The target is a BlaI/MecI/CopY family transcriptional regulator from Streptomyces, possibly represented here by a single domain. Regulators of this family are known for binding DNA.

Target sequence: MSDHRPSQHVSLEKAILALRGLWDTQRALTALRAAGHEPEEKYTRQILRDLASRGLLVKVQDRPVQYRTEPMNE

The starting design is a minibinder of 85 residues, built from helices.

Starting binder sequence: HKGKELVEEFRSEIRAFLKNHPEYEKLFSQMYKEFVKVVKENDAESFLELLKKYKPLIKNKPKDVRDFFDDFKEDVYDLIDELEQ

Folding the sequences together gives this model.
């Protein structure tokens, strides 16, 4: 039973925690589209930054921006 | 020309941002004017100097302001990468 489709923020967070590894904006866009969203690039960048500020991602490169999941506790 | 497209996009994004953050009008208006000049110069060093100039002015600002600048920075890096191809 489903009340609402999860937000883009929640959908991307779930995909990142499930798949792990390296994440850039293109991978995030692909994951959001697979979850049924129509993401915008700018908002997707913001979600990644928010996840990094929460400690779920660590920025490993600034140009171009790449993140990885934290290996310890997800 | 991607630089001209980014100028138009950035003007629109600054306007939308300032509706909710009018206290930053001076900062981002100045940055926009300088960005327009740098686009006309169209070389990687000029773009990088612009980012270097404004990064410290953004560093101590709220997260919304820093995120806005960081997104602009990503767009500028994309421009530089196109120039260097």
């Amino acid at each position: 039973m489903s009340d609402h489709r999860p937000s883009q923020h929640v959908s991307l967070e779930k995909a990142i925690l499930a798949l792990r590894g390296l994440w850039d904006t293109q991978r995030a866009l692909t994951a959001l589209r697979a979850a049924g969203h129509e993401p915008e690039e700018k908002y997707t960048r913001q979600i990644l930054r928010d996840l990094a500020s929460r400690g779920l991602l660590v920025k490993v490169q600034d140009r171009p921006v790449q993140y990885r999941t934290e290996p310890m506790n997800e | 020309h991607k630089g001209k497209e980014l100028v138009e996009e950035f003007r629109s994004e600054i306007r939308a941002f300032l509706k909710n953050h009018p206290e930053y009008e001076k900062l981002f208006s100045q940055m926009y004017k300088e960005f327009v000049k740098v686009v006309k110069e169209n070389d990687a060093e000029s773009f990088l100097e612009l980012l270097k100039k404004y990064k410290p002015l953004i560093k101590n600002k709220p997260k919304d302001v820093r995120d806005f600048f960081d997104d602009f920075k990503e767009d500028v890096y994309d421009l530089i990468d196109e120039l260097e191809q």

No laboratory binding data enter this account: every structure, contact and outcome described is computed.

The starting design rests mainly on its fourth helix, whose acidic side chains face a basic patch of the target. Binder residues D71, E74, D75 and D78 form salt bridges among target residues K42, R45 and R49, while D81 and E84 pair with target R63. Helix 1 adds E9 and E13, both paired with target K42. The charges also run the other way: binder K63 meets target D50, and binder K73 meets target D62. Y77 hydrogen-bonds to D62 and lies against D62 and R63, and I80 covers part of R63. Some like charges sit close together, namely binder D67 near target D50, binder K73 near target K59, and binder D78 near target E41. This design is the first running best.

**Mutant 1: E9K and E13Y**

Both replacements fall in helix 1 of the binder. Bottom line on E9K with E13Y: poorer binding is predicted, and the running best stays as it is. In the running best, E9 and E13 each form a salt bridge with target K42. The mutant has no reliably modelled placement, so its new contacts cannot be described. A plausible reason is charge: lysine at position 9 would repel K42, and tyrosine at position 13 cannot form a salt bridge with it. The two effects are not separated.

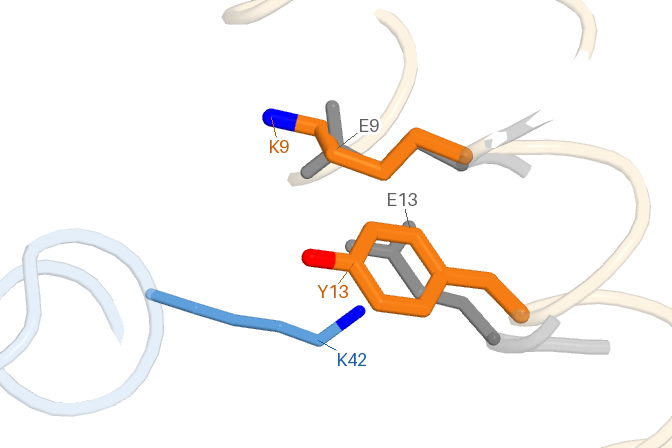
Close-up of E9K and E13Y near target K42, with the old side chains in gray, the new ones in orange and the target's residue in blue. These views use one predicted model apiece and draw its polar contacts as dashes; the text follows the consensus of the predictions, so the two can differ.

**Mutant 2: S46K and I80V**

S46 lies in helix 3 and I80 in helix 4. Affinity for the target after S46K and I80V is predicted to be greatly improved, and both replacements are carried forward. Position 46 has no steady contact with the target as serine or as lysine. At position 80, isoleucine lies against target R63, whereas the smaller valine only grazes it. Elsewhere, binder D67 now rests against target R49. That gain is favorable, but the contacts alone do not account for so large an effect, nor do they show which replacement matters more.

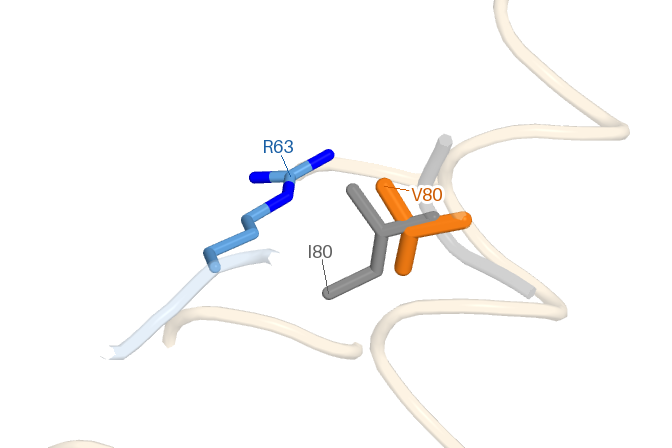
Close-up of I80V beside target R63.

**Mutant 3: D67N**

This replacement changes one residue of helix 4. D67N likely disfavors complex formation, and the predicted loss is large; D67 is retained. In the running best, D67 hydrogen-bonds to target Q46 and lies against Q46 and R49, despite the nearby like charge of target D50. N67 keeps only a light touch on R49, and neighboring D71 loses its packing against the same arginine. Asparagine is close to aspartate in size but carries no charge, so the loss probably reflects a weaker attraction to R49. Relief from D50 does not appear to compensate.

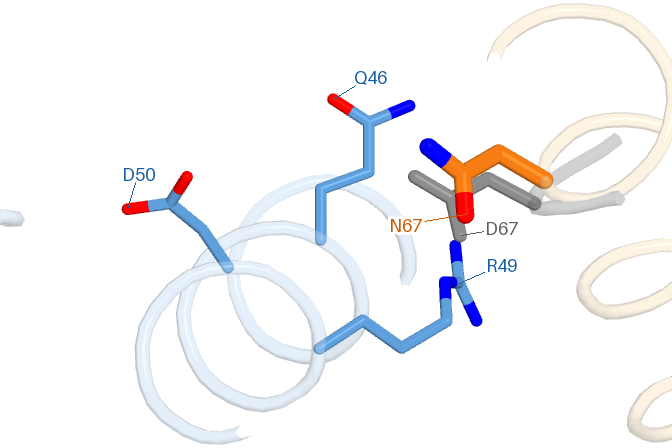
Close-up of D67N with target residues Q46, R49 and D50.

**Mutant 4: D78P**

Position 78 is also in helix 4. The D78P variant looks, by prediction, like a better binder than the running best, and P78 is carried forward. D78 forms a salt bridge with target R45 but sits close to the like charge of target E41. Proline makes no steady contact with the target, so the attraction and the repulsion both disappear. V80, meanwhile, settles more fully against target R63. Removing the clash of charge with E41 may outweigh the lost salt bridge, particularly as other acidic residues of the binder still reach R45.

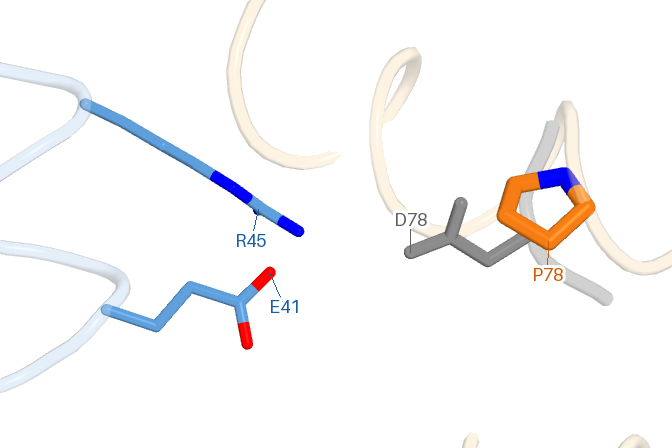
Close-up of D78P with target residues E41 and R45.

**Mutant 5: L48W, D71E and Y77H**

The first replacement is in helix 3 and the other two are in helix 4. Bottom line on L48W, D71E and Y77H together: much poorer binding is predicted, and none is kept. In the running best, L48 only brushes target R63. D71 is far more engaged, with salt bridges to K42, R45 and R49 and a hydrogen bond from its backbone to R45. Y77 hydrogen-bonds to D62 and lies against D62 and R63. The model gives no dependable placement for the mutant. Glutamate preserves the charge of D71 but is longer, so a poorer fit in this crowded basic cluster is possible; the other two replacements may contribute as much.

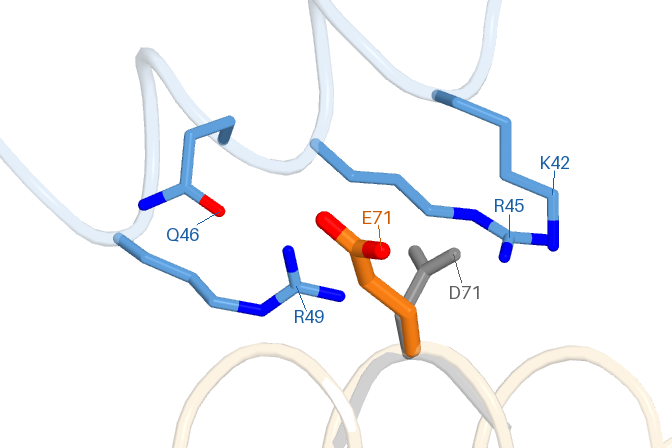
Close-up of D71E, with the variant laid onto the running best's pose, near target residues K42, R45, Q46 and R49.

**Mutant 6: D67N and D70E**

Here D67N returns alongside a second helix 4 replacement. Affinity for the target after D67N and D70E is predicted to be reduced, so D67 and D70 both stay. N67 loses the hydrogen bond to target Q46 and touches Q46 and R49 only lightly. D70, which brushes R49 in the running best, becomes a glutamate close to the like charge of target D62. D71 also gives up its salt bridge with K42 and its packing against R49. Loss of negative charge at position 67 again offers a reasonable explanation, with repulsion between E70 and D62 as a possible addition.

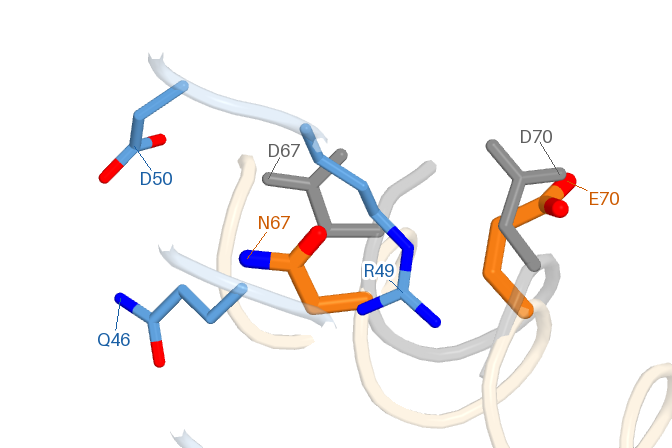
Close-up of D67N and D70E with target residues Q46, R49 and D50.

**Mutant 7: E74R and D81I**

Both positions are in helix 4. E74R with D81I likely disfavors complex formation, with a large predicted loss, and the running best is unchanged. E74 forms salt bridges with target R45 and R49 and lies against R45 and V65; D81 forms a salt bridge with target R63. The mutant's contacts cannot be modelled with confidence. Arginine at position 74 would place positive charge beside two target arginines, and isoleucine at position 81 cannot pair with R63. Either change could be harmful, and this mutant does not rank them.

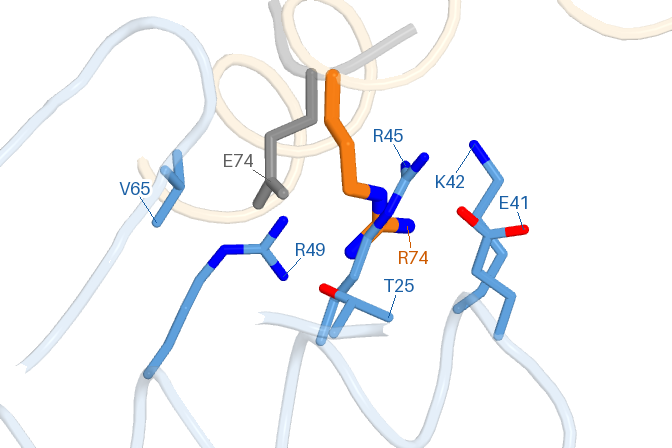
Close-up of E74R, with the variant laid onto the running best's pose, near target residues T25, E41, K42, R45, R49 and V65.

**Mutant 8: S29T, D43S and P56A**

These replacements lie in helix 2, a loop and helix 3, respectively. The S29T, D43S and P56A variant looks, by prediction, like a better binder than the running best, and all three replacements are carried forward. None of the positions has a steady contact with the target before or after the change. The interface therefore does not explain the gain. An effect on the binder's own fold is conceivable, but the contacts neither show it nor divide the credit.

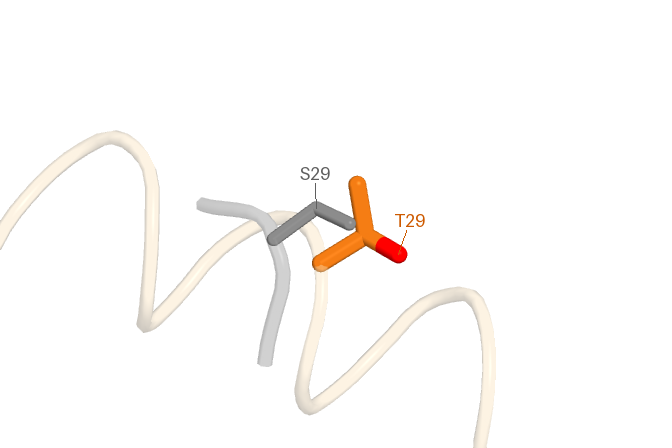
Close-up of S29T, which has no target residue close enough to be drawn.

**Mutant 9: E9P and D67A**

One replacement is in helix 1 and the other in helix 4. Bottom line on E9P with D67A: much poorer binding is predicted, and neither is kept. P9 loses the salt bridge that E9 makes with target K42. A67 loses the hydrogen bond to Q46 and retains only a slight contact with R49, while binder K63 no longer lies against target S53. Alanine is small and uncharged, so it cannot replace aspartate's attraction to R49. The lost charge at position 9 may add to the damage.

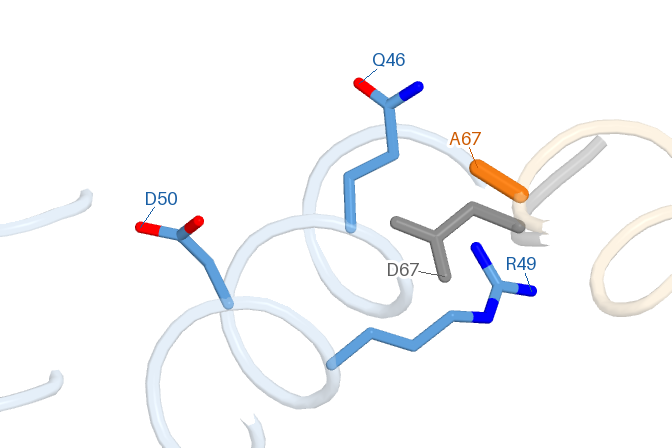
Close-up of D67A with target residues Q46, R49 and D50.

**Mutant 10: L48M and D67A**

D67A now appears with a helix 3 replacement. Affinity for the target after L48M and D67A is predicted to be greatly reduced, and the running best stands. M48 grazes target R63 much as L48 does, whereas A67 has no steady target contact at all. K63 loses both its salt bridge with D50 and its contact with S53, and the backbone hydrogen bond from D71 to R45 disappears. The visible losses centre on helix 4, consistent with a need for negative charge at position 67, although a contribution from L48M is not excluded.

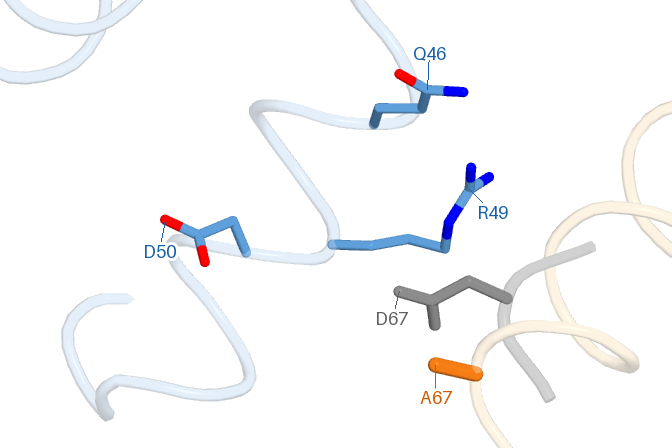
Close-up of D67A, made together with L48M, near target residues Q46, R49 and D50.

**Mutant 11: E74I and D81E**

The same two helix 4 positions as in mutant 7 receive different side chains. E74I with D81E likely disfavors complex formation, again with a large predicted loss, and E74 and D81 remain. Isoleucine could still offer a greasy surface to target V65, but it cannot form the salt bridges that E74 makes with R45 and R49. Glutamate at position 81 keeps the charge that pairs with R63, at a greater length. No trustworthy placement is available, so the loss of charge at position 74 is the simpler explanation, not a proven one.

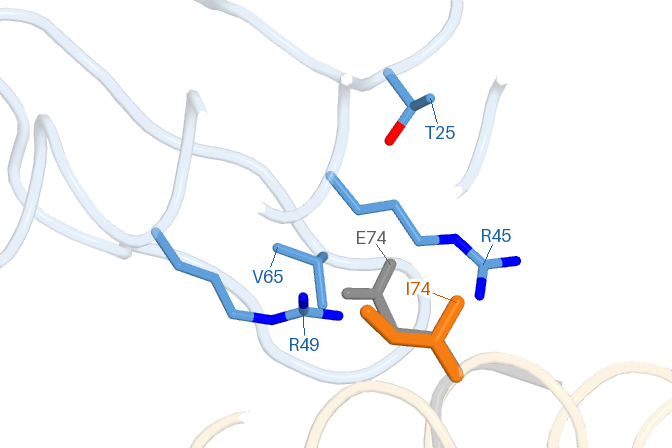
Close-up of E74I, with the variant laid onto the running best's pose, near target residues T25, R45, R49 and V65.

**Mutant 12: E9K, D67S and E74Y**

One replacement is in helix 1 and two are in helix 4. The E9K, D67S and E74Y variant looks, by prediction, like a much worse binder than the running best, and none is kept. Together they remove three acidic side chains: E9, paired with target K42; D67, in contact with Q46 and R49; and E74, paired with R45 and R49. The new contacts are not resolved. Serine and tyrosine are polar but uncharged, and lysine reverses the charge, so a weaker attraction to the basic patch is the likely common thread.

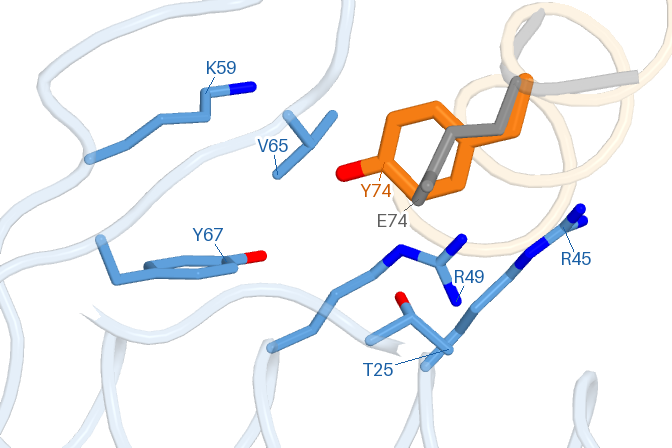
Close-up of E74Y, with the variant laid onto the running best's pose, near target residues T25, R45, R49, K59, V65 and Y67.

**Mutant 13: D75E**

This single replacement in helix 4 keeps the negative charge. Bottom line on D75E: poorer binding is predicted, and D75 is retained. E75 still forms salt bridges with target K42 and R45, as D75 does. The losses appear next door, where D71 gives up its backbone hydrogen bond to R45 and E74 its salt bridge with the same residue. The longer side chain of glutamate may disturb this close-set group, which would make size matter here as well as charge.

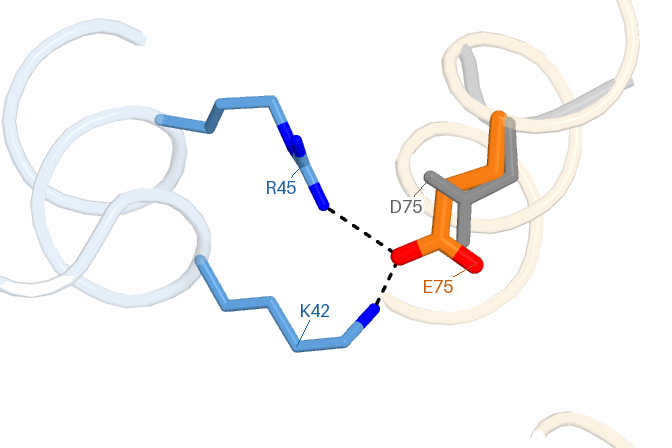
Close-up of D75E with target residues K42 and R45.

**Mutant 14: L48G, D75Q and D81Y**

The first replacement is in helix 3 and the others are in helix 4. Affinity for the target after L48G, D75Q and D81Y is predicted to be greatly reduced, and the running best is unchanged. D75 pairs with target K42 and R45, and D81 with R63; L48 makes only marginal contact with R63. Glutamine and tyrosine carry no negative charge, so those salt bridges cannot form. This probably explains part of the loss, but the mutant lacks a reliable modelled placement and the share due to L48G is unknown.

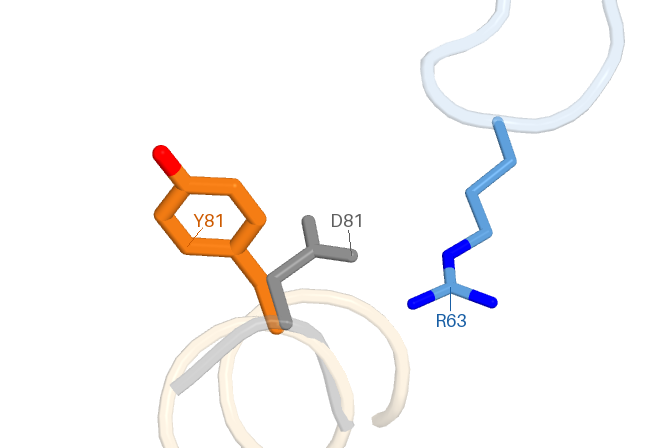
Close-up of D81Y, with the variant laid onto the running best's pose, near target R63.

**Mutant 15: E74R and E84L**

E74R returns, now with a replacement near the end of helix 4. E74R with E84L likely disfavors complex formation, and the predicted loss is large; both glutamates stay. E74 pairs with target R45 and R49, and E84 with target R63. Arginine reverses the first charge and leucine removes the second, so repulsion and lost attraction probably act together. The mutant's own contacts remain uncertain.

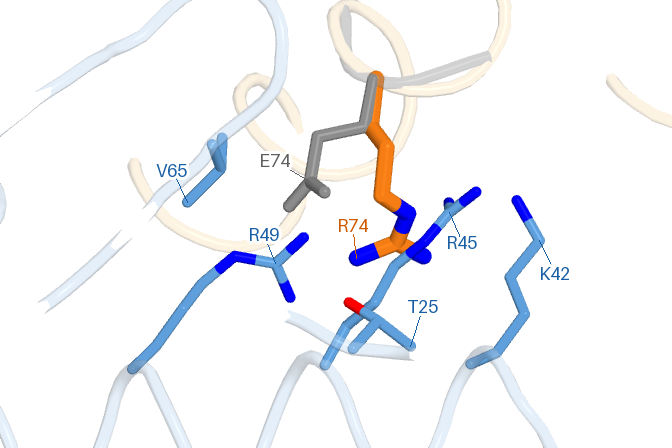
Close-up of E74R, made together with E84L and laid onto the running best's pose, near target residues T25, K42, R45, R49 and V65.

**Mutant 16: F47M, D67N and D70E**

The pair from mutant 6 is joined by F47M in helix 3. The F47M, D67N and D70E variant looks, by prediction, like a much worse binder than the running best, and none is kept. Position 47 has no steady target contact with either side chain. N67 only skims R49, and E70 lies against R49 but close to the like charge of D62. K63 loses its contact with S53, and D71 loses both its salt bridge with K42 and its packing against R49. The missing charge at position 67 is again a likely factor; the contacts do not reveal what F47M contributes.

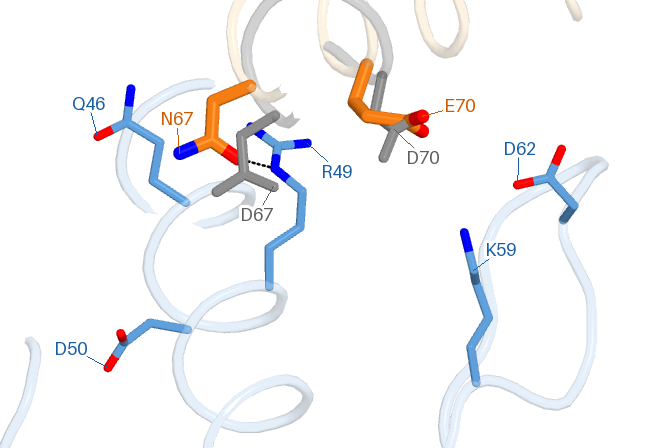
Close-up of D67N and D70E, made together with F47M, near target residues Q46, R49, D50, K59 and D62.

**Mutant 17: D75Y**

Position 75 is changed alone once more. Bottom line on D75Y: much poorer binding is predicted, and D75 remains. Tyrosine is bulky and uncharged, so it cannot form the salt bridges that D75 makes with target K42 and R45. Lost charge and excess size are both plausible causes, although the mutant has no dependable pose from which to judge them.

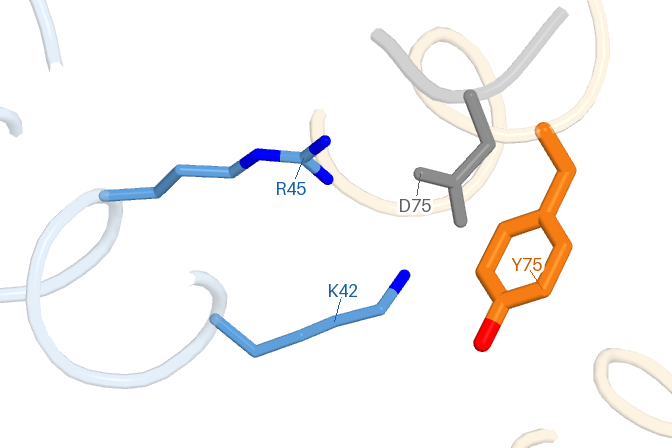
Close-up of D75Y, with the variant laid onto the running best's pose, near target residues K42 and R45.

**Mutant 18: D71L**

This replacement changes D71 alone. Affinity for the target after D71L is predicted to be greatly reduced, and D71 is kept. The aspartate forms salt bridges with target K42, R45 and R49, while its backbone hydrogen-bonds to R45. Leucine is uncharged and cannot form those salt bridges, which probably accounts for much of the loss. Its actual placement is not modelled with confidence.

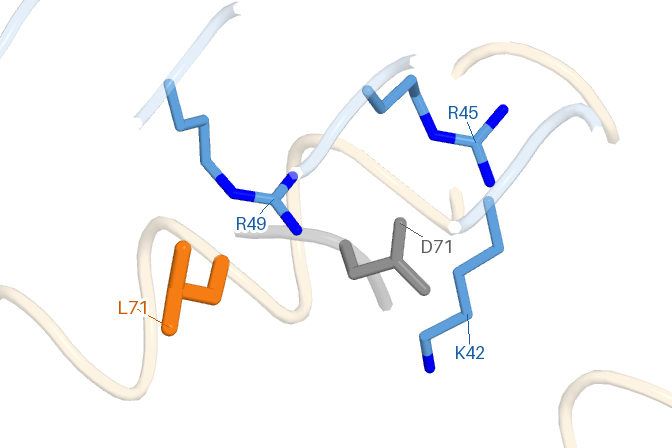
Close-up of D71L with target residues K42, R45 and R49.

**The final design and what the target favors**

The overall best is the running best from mutant 8, which carries S29T, D43S, S46K, P56A, D78P and I80V. It is predicted to bind far better than the starting design, through a confidently modelled interface.

Final binder sequence: HKGKELVEEFRSEIRAFLKNHPEYEKLFTQMYKEFVKVVKENSAEKFLELLKKYKALIKNKPKDVRDFFDDFKEDVYPLVDELEQ

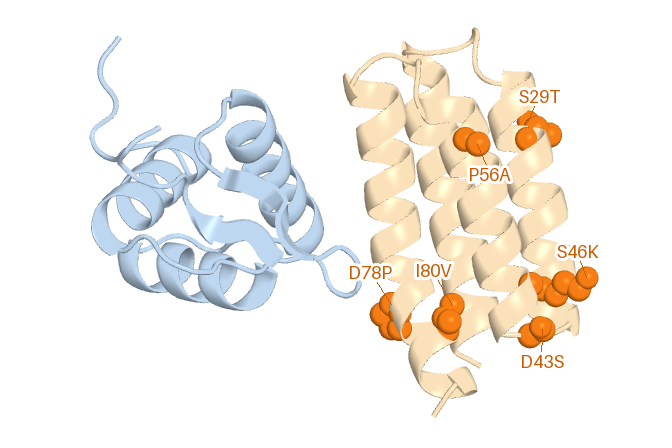
The whole final complex, with the target in pale blue, the binder in pale orange and the side chains that differ from the start as orange spheres.

The predictions favor a binder that presents a closely set acidic face to target K42, R45, R49 and R63. D71 and D75 are central. Replacing D71 with leucine, or D75 with tyrosine, is costly on its own, and even D75E is unfavorable, so aspartate is preferred to glutamate at position 75. The same may hold at position 71, but D71E was tried only in company.

Position 67 also favors aspartate. D67N fails alone, and every combination with asparagine, alanine or serine there is predicted to be worse, despite the proximity of D50. Position 74 favors glutamate over arginine, isoleucine or tyrosine, though always with a second change present. The evidence for acidic residues at positions 9, 13, 81 and 84 is likewise shared with other replacements, but their salt bridges make them sensible to keep. Y77 is worth retaining for its contacts with D62 and R63, with similar caution.

Negative charge is not useful everywhere. Proline is preferred to aspartate at position 78, near target E41, and D70E, close to D62, appears only in weaker mutants. K63 and K73 suit the acidic residues D50 and D62, although neither lysine was varied. Valine at position 80 is compatible with a strong prediction, but its benefit cannot be separated from that of S46K. Finally, the gains that accompany changes away from the interface advise against judging a replacement by its target contacts alone. Above all, the predictions advise against placing positive, neutral or oversized side chains where the acidic face meets the basic patch.